Sperm-associated antigen 1-like poses a mixed chemical problem. The site considered here is mostly helical, and it sets leucine, methionine and aromatic side chains among lysines, arginines and a glutamate. A binder has to cover the oily surface without cutting those charges off from water or a polar partner.

Target sequence: MDATALTEREKVLVASREKDKGNEAFKANDYEEAVLYYTRSLSVLPTVAGYNNRAQSEIKLQHWHNALNDCQKVLEMEPDNMKALLRRATVLEQQGNYQNAAEDLRNVLQTEPQNITATV

Starting antibody Fv: VH: EVQLVQSGAEVKKPGESLKISCKGSGYDFAISFTGWVRQMPGKGLEWMGVIYPLYSLIRYSPSFQGQVTISADKSISTAYLQWSSLKASDTAMYYCARLLGIFGVGAYNPDQDVWGKGTTVTVSS VL: QSVLTQPPSASGTPGQRVTISCSGSSSNIGGSDVYWYQQLPGTAPKLFIYRNNERPSGVPDRFSGSKSGTSASLAISGLRSEDEADYYCAALDYSSRQLVFGTGTKVTVL

Computed backbone of the complex, before any changes:
């Protein structure tokens, strides 16, 4: 794919088509193939949706570092992206980084821990 | 098997306090979102709030903020819904639900999105 | 609280196709996955559709979901008397950080 020869409209169309191929692979549980198509889409046009979808596929493959990197890309573009915060929290919990996972979940829920105690 | 077991039906008078429970089993309760849903007689489903027990993180629906208290005891895998002073308008069915799928986490298993059978609360003078 | 709008009722005869609409906004259906719950009379809701169009194990393939823009749809093909229930859509609303349920649709089998 020659991304340097494409107009901006053409980049949107090509990236969308490659993302759709990734979605089809994901629905078929072909997560490695899904990652390949999402990677092609992102090479044409970096998008929040492309990174989010690749992160989800990488989580299915238990590729925690790759999933973390993709979540971080989304959050650089959209700091309040709830899908990315939830996915990053999942990855961080898998890595034992509970403090940073809790912070991501606070951002999802917009809650103050000192206002509510879960002890019974 | 993934289950949520709710406490039994309650008949109360206005002004009384109440704490109902929801015990989860067959999964890691502490790292799962547990939600509370009200269904008034003949009405639809209303989200009341959600708790993530490991970090004691709670989000209330604005309609229920300050009206109820959501809490959990992760040592016994139990979530709670509590009123300090019941009103007749609190008469309803109260469900707890494991809402993991709606929050979109990657390792989602839909067979683990389960609801309790509900706790009927009747408040009448 | 935000709500997703559904028709209050839908009906069909056995074997017919029934569809239920669910109208929301860009901050809920437009930006998040849609879930569908069946509630049989006197019972708790049960998940029937997740992530817009996927079925949990044990849910018949005559139940299907779709999403377009800010609207979602549940279709029941080959309608059976056991499908008579209330159906609710649900989605996370990203702008208000709330779970929103649809208003509910009672499906009647004639």

Binder residues carry the label VH or VL and are numbered sequentially along each chain. All structures and effects on binding come from computed models of the complex, and none is measured. Each mutant is compared with the parent sequence, meaning the best design so far.

## Mutant 1: VH F103R

What happens when VH F103R puts a positive charge in CDR-H3?

Prediction: The mutant is predicted to bind worse, and the parent sequence stays. VH F103 only grazes target L86, while the arginine mutant has no reliable pose. A charge may suit this nonpolar spot poorly, though so light a contact explains little.

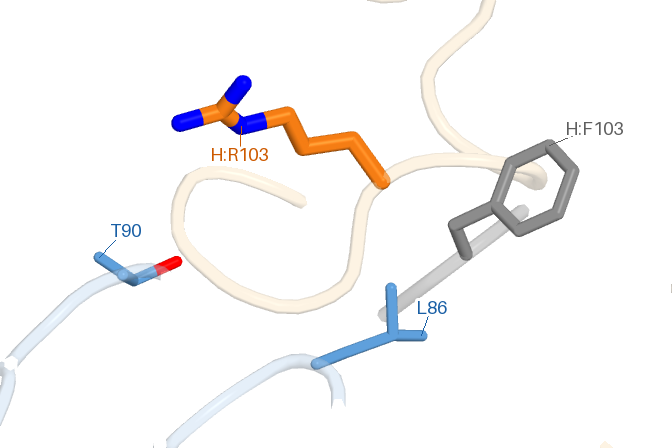
VH F103R is shown with target L86 and T90, with the old side chain gray, the new one orange and the target's residues blue. Only one of the repeated predictions is pictured each time, with dashes for its possible hydrogen bonds; the text follows the consensus of the predictions, so the two can differ.

## Mutant 2: VH L57F

How does the site respond to an aromatic ring in CDR-H2, from VH L57F?

Prediction: The change is predicted to destabilize the complex greatly and is dropped. VH L57 rests against target L105, R106 and L109, but the mutant cannot be placed with confidence. Both side chains are hydrophobic, so size or shape is the likely difficulty.

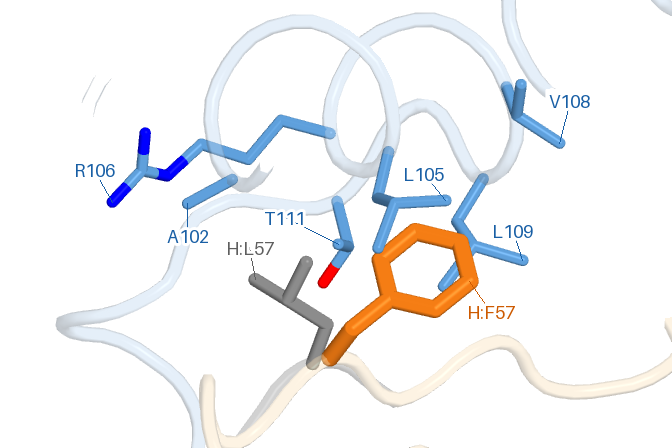
VH L57F is overlaid on the parent pose, near target L105, R106 and L109.

## Mutant 3: VH N109L

What follows when VH N109L trades an amide for a hydrocarbon in CDR-H3?

Prediction: This mutant is predicted to bind better and becomes the parent sequence. The asparagine has no steady target partner, whereas the leucine brushes target F26 and K60. The pose shifts, VH R59 gains a hydrogen bond to the backbone of target L109, and VH F103 meets target M82 and V108. The benefit may owe more to this repositioning than to the leucine's own contacts.

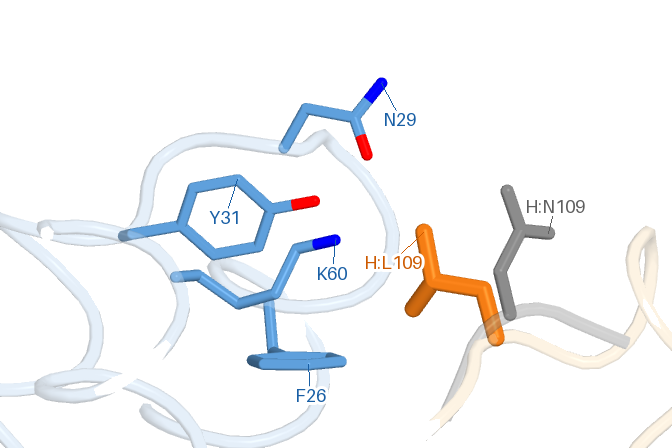
VH N109L is shown near target F26 and K60, with the old binder overlaid on the new pose.

## Mutant 4: VH L54I, Y55D and S56T

How do the adjacent CDR-H2 changes VH L54I, Y55D and S56T fare together?

Prediction: The mutant is predicted to bind far worse and is set aside. In the parent, VH L54 lies against target Y98 and VH S56 has no steady contact. VH Y55 hydrogen-bonds to target E93 and covers target Y98, A102 and L105. The mutant has no dependable pose. Aspartate plausibly loses the ring's packing and repels target E93, but its effect is not isolated.

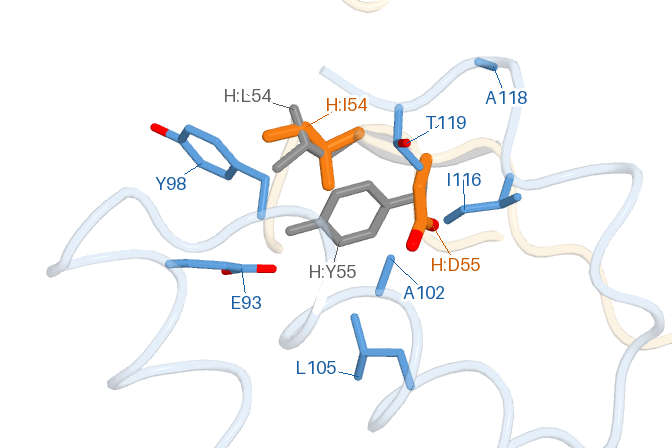
VH Y55D and L54I are overlaid on the parent pose, near target E93, Y98, A102 and L105.

## Mutant 5: VH L57D

What does a small, acidic side chain do in CDR-H2, as in VH L57D?

Prediction: It is predicted to destabilize the complex severely, so leucine stays. The parent's packing against target L105, R106 and L109 gives way to an uncertain pose, despite the nearby positive charge of target R106. Since phenylalanine also fares badly, this position appears to need both nonpolar character and a leucine-like shape.

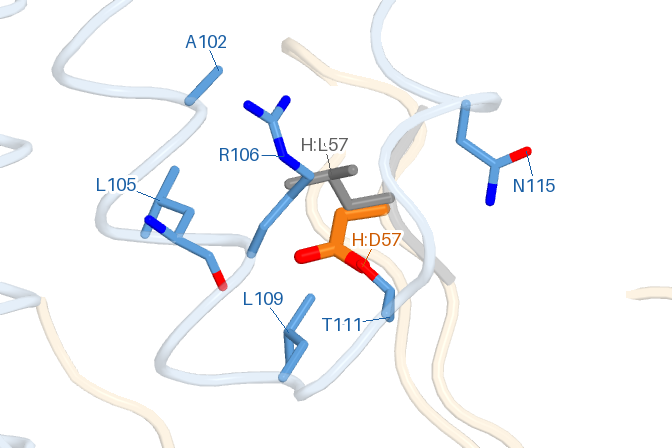
VH L57D is overlaid on the parent pose, beside target L105, R106 and L109.

## Mutant 6: VL D33W and R51K

What comes of pairing VL D33W in CDR-L1 with VL R51K in CDR-L2?

Prediction: The mutant is predicted to bind much worse, and neither change is kept. VL D33 forms a salt bridge with target K83, while VL R51 has no steady partner. No reliable pose emerges for the mutant. Replacing the carboxylate with a bulky, neutral ring is the likelier cause, although the lysine may contribute.

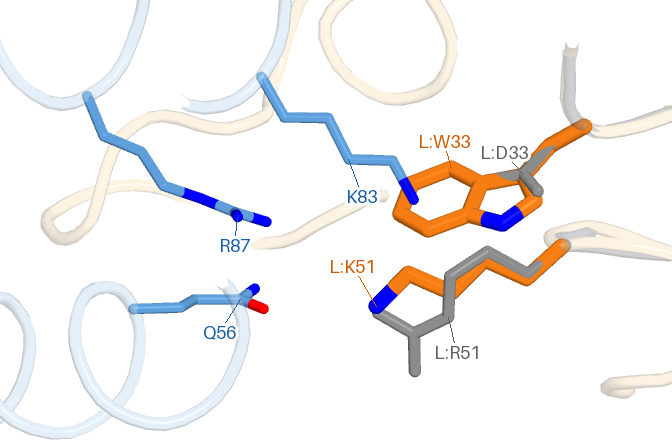
VL D33W and R51K are overlaid on the parent pose, with target Q56, K83 and R87.

## Mutant 7: VH I31K

How does a lysine in CDR-H1, from VH I31K, affect the complex?

Prediction: The change is predicted to stabilize the complex and is carried forward. Isoleucine scarcely reaches target E93, whereas the longer lysine lies against it. Their opposite charges may help, though no salt bridge is modelled. The gain comes even though VH V105 loses its packing with target K83 and VL E54 loses a salt bridge to target K27.

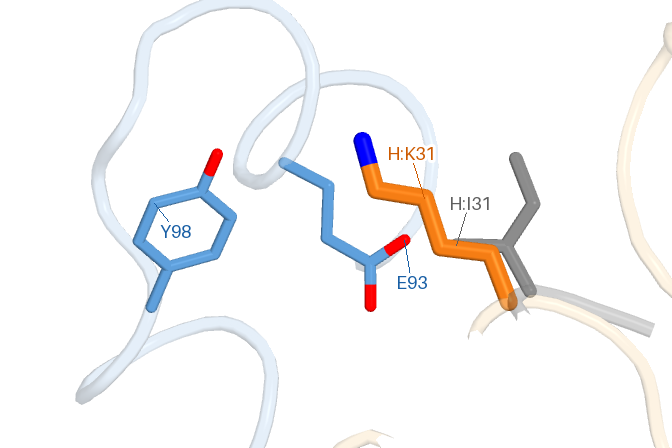
VH I31K is shown with target E93 and Y98.

## Mutant 8: VH F33Y, Y55F and A107V

What is the effect of VH F33Y, Y55F and A107V, a conservative change in each VH CDR?

Prediction: Together they are predicted to destabilize the complex greatly and are discarded. VH F33 sits against target L86, L105 and L109, VH Y55 hydrogen-bonds to target E93, and VH A107 skims target I59 and K60. The mutant's pose is uncertain. Adding a hydroxyl among leucines and removing one that serves a glutamate could both be costly, but no single change can be blamed.

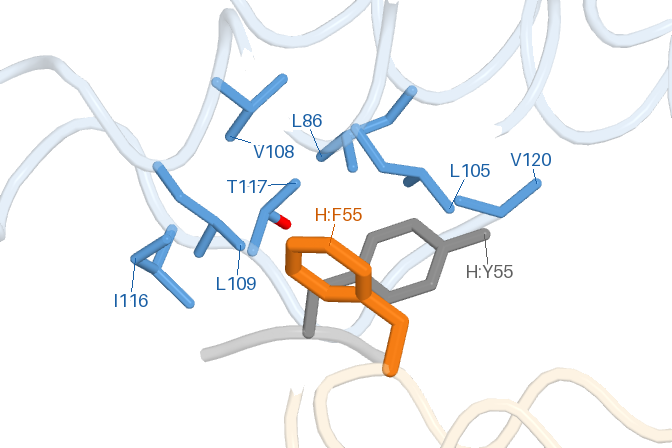
VH Y55F is shown with target residues including L86, L105, V108 and L109.

## Mutant 9: VH F103I, Y108K and L109F

What happens when VH F103I, Y108K and L109F redistribute the rings of CDR-H3?

Prediction: The mutant is predicted to bind far worse, leaving the parent sequence in place. In the parent, VH F103 contacts target L86 and V108, VH Y108 leans on target W64, and VH L109 just reaches target K60. The mutant cannot be placed reliably. Lost aromatic packing is a possible cause, as is a new lysine close to the target's own.

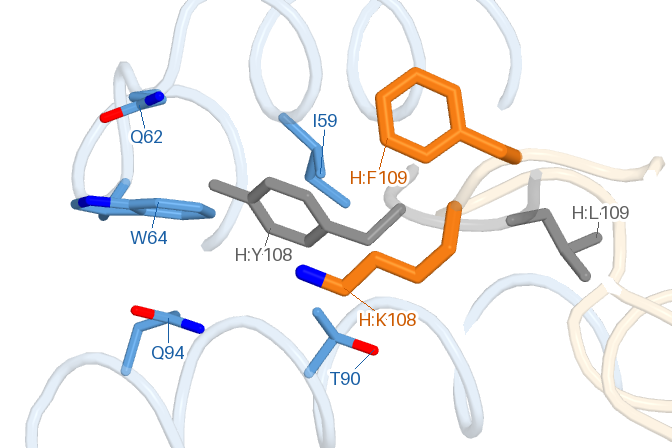
VH Y108K and L109F are shown with target I59, Q62, W64, T90 and Q94.

## Mutant 10: VH I102D, VL R51F and VL E54A

How does VH I102D in CDR-H3 combine with VL R51F and E54A in CDR-L2?

Prediction: The combination is predicted to bind better and becomes the parent sequence. VH I102 and VL R51 lack steady contacts, but in a shifted pose VH D102 forms a salt bridge with target K83 and VL F51 rests on target F26. VL A54 settles against target K27, which the glutamate only grazes. VL N53 also gains a hydrogen bond to target K27, and VH L109 closes on target K60. Matching acid to base and ring to ring probably helps, though the credit cannot be divided.

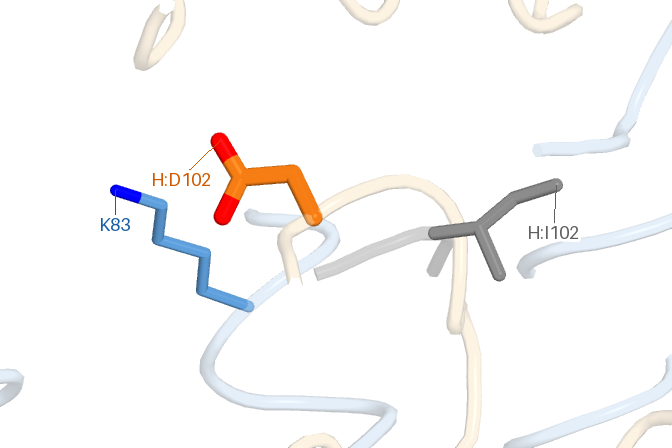
VH I102D is shown beside target K83, with the old binder overlaid on the new pose.

## Mutant 11: VH G106L, VH A107Y and VL R97G

What results from VH G106L and A107Y in CDR-H3, along with VL R97G in CDR-L3?

Prediction: These changes are predicted to destabilize the complex strongly and are not kept. VL R97 packs against target M82 and hydrogen-bonds to the backbone of target V108, and glycine does neither. VH G106 brushes target L86, but its replacement finds no steady partner. VH Y107 meets target L86, whereas the alanine meets target T90. The pose moves, bringing VH R59 onto target T111 but parting VH L109 from target K60 and breaking the bond from VL N53 to target K27. Either the missing arginine or the added loop bulk could be responsible.

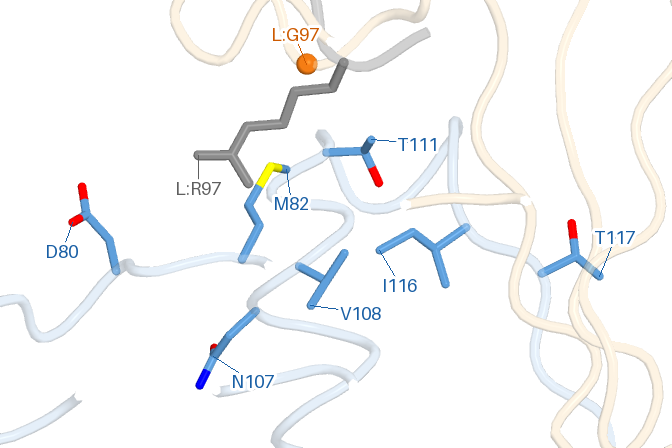
VL R97G is shown with target residues including M82, N107 and V108.

## Mutant 12: VH Y55N

How does VH Y55N, a smaller polar residue in CDR-H2, fare alone?

Prediction: The mutant is predicted to bind much worse, so tyrosine stays. VH Y55 hydrogen-bonds to target E93 and spreads over target Y98, A101, A102 and L105, while the mutant has no trustworthy pose. Asparagine can donate hydrogen bonds but probably lacks the necessary reach and surface.

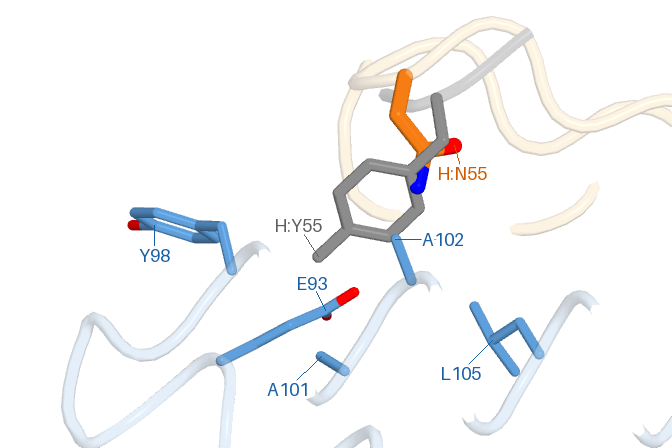
VH Y55N is overlaid on the parent pose, among target E93, Y98, A101, A102 and L105.

## Mutant 13: VH Y55N, D102Y and L109S

What if VH Y55N comes with VH D102Y and L109S in CDR-H3?

Prediction: The set is predicted to destabilize the complex greatly and is dropped. Besides the tyrosine that meets target E93, it removes the acid paired with target K83 and the leucine lying against target I59 and K60. The pose is again uncertain. VH Y55N alone causes a large predicted loss, so little can be inferred about its companions.

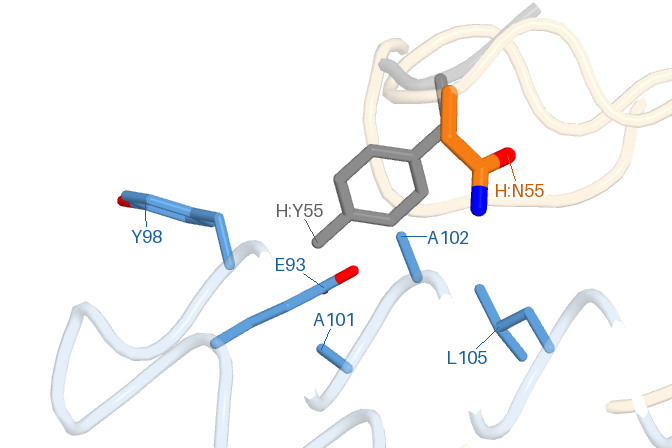
VH Y55N from this mutant is overlaid on the parent pose, near target E93, Y98 and L105.

## Mutant 14: VH R59I

What does VH R59I do by making a charged CDR-H2 position nonpolar?

Prediction: This mutant is predicted to bind far worse, and arginine is retained. Both side chains touch target L109, but the pose shifts. VH F33 loses its packing with target L109, VH Y55 with target A101, and VH L57 with target R106. The long arginine may support an orientation that lets its neighbours fit.

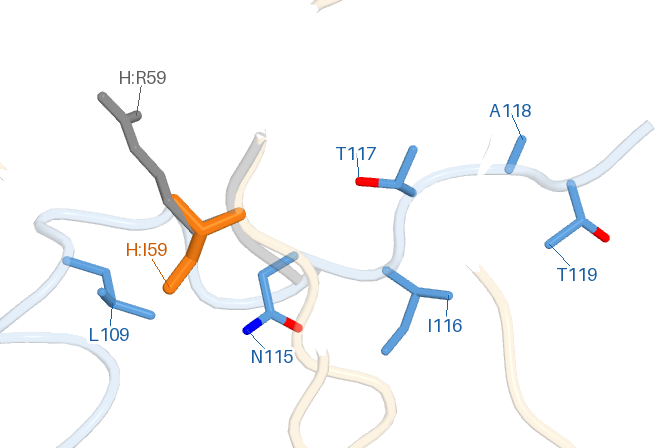
VH R59I is shown with target residues including L109, N115 and I116.

## Mutant 15: VH L99D and VL Y94V

How does the complex respond to VH L99D in CDR-H3 with VL Y94V in CDR-L3?

Prediction: The pair is predicted to stabilize the complex and is kept. Neither residue at VH 99 has a steady target contact, and VL V94 rests on target M82 as the tyrosine does. In a shifted pose, VH V105 regains target K83 and the backbone of VH Y108 hydrogen-bonds to target K60. Meanwhile VH L109 loses its packing with target K60, and VL N53 its bond to target K27. The changed residues' own contacts do not explain the gain.

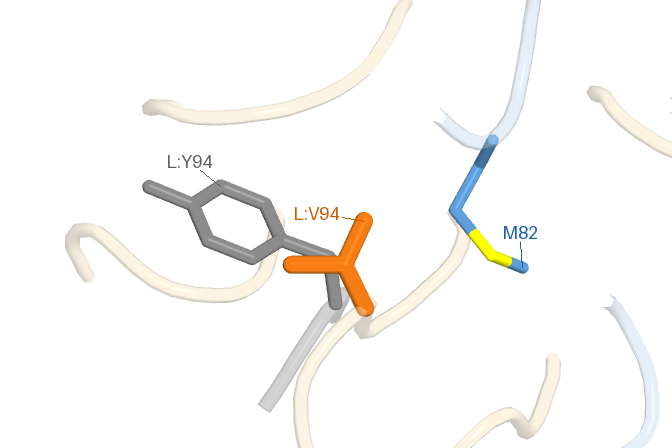
VL Y94V is shown beside target M82.

## What this target wants

Mutant 15 is the best design overall and is predicted to bind far better than the start. It carries VH I31K, L99D, I102D and N109L, with VL R51F, E54A and Y94V.

Final sequence: VH: EVQLVQSGAEVKKPGESLKISCKGSGYDFAKSFTGWVRQMPGKGLEWMGVIYPLYSLIRYSPSFQGQVTISADKSISTAYLQWSSLKASDTAMYYCARDLGDFGVGAYLPDQDVWGKGTTVTVSS VL: QSVLTQPPSASGTPGQRVTISCSGSSSNIGGSDVYWYQQLPGTAPKLFIYFNNARPSGVPDRFSGSKSGTSASLAISGLRSEDEADYYCAALDVSSRQLVFGTGTKVTVL

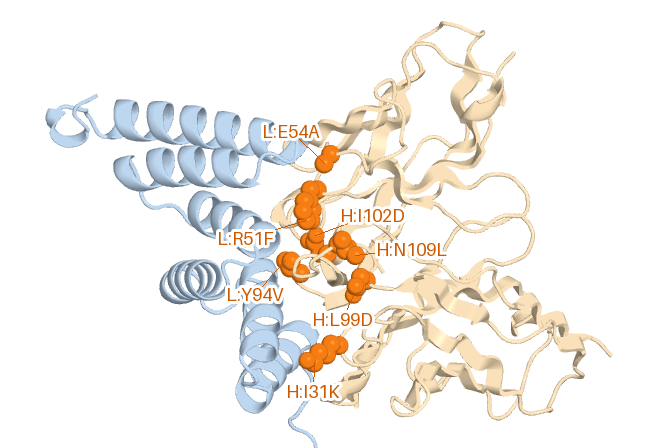
The final complex is shown with the target pale blue, the binder pale orange and the side chains that differ from the start as orange spheres.

The predictions favor a closely fitted nonpolar core, with VH F33 and F103 on the target's leucines and a leucine at VH 57 against target L105 and R106. Beside it, tyrosines at VH 52 and 55 combine ring packing with hydrogen bonds to target E93. Arginines at VH 59 and VL 97 both pack against the target and bond to its backbone, along the stretch from N107 to L109.

Around this core, the favored designs keep an acid at VL 33 for target K83, a ring at VL 51 for target F26, and VH Y108 by target K60 and Q62. Lysine at VH 31 and leucine at VH 109 each improve predicted binding alone, although they, like VH D102, are not among the final pose's main contacts.

The predictions argue against a ring or an acid at VH 57, a small polar residue at VH 55, isoleucine at VH 59 and arginine at VH 103. Less certainly, because the changes come in groups, they also disfavor removing VL D33 or VL R97 and enlarging VH G106 or A107.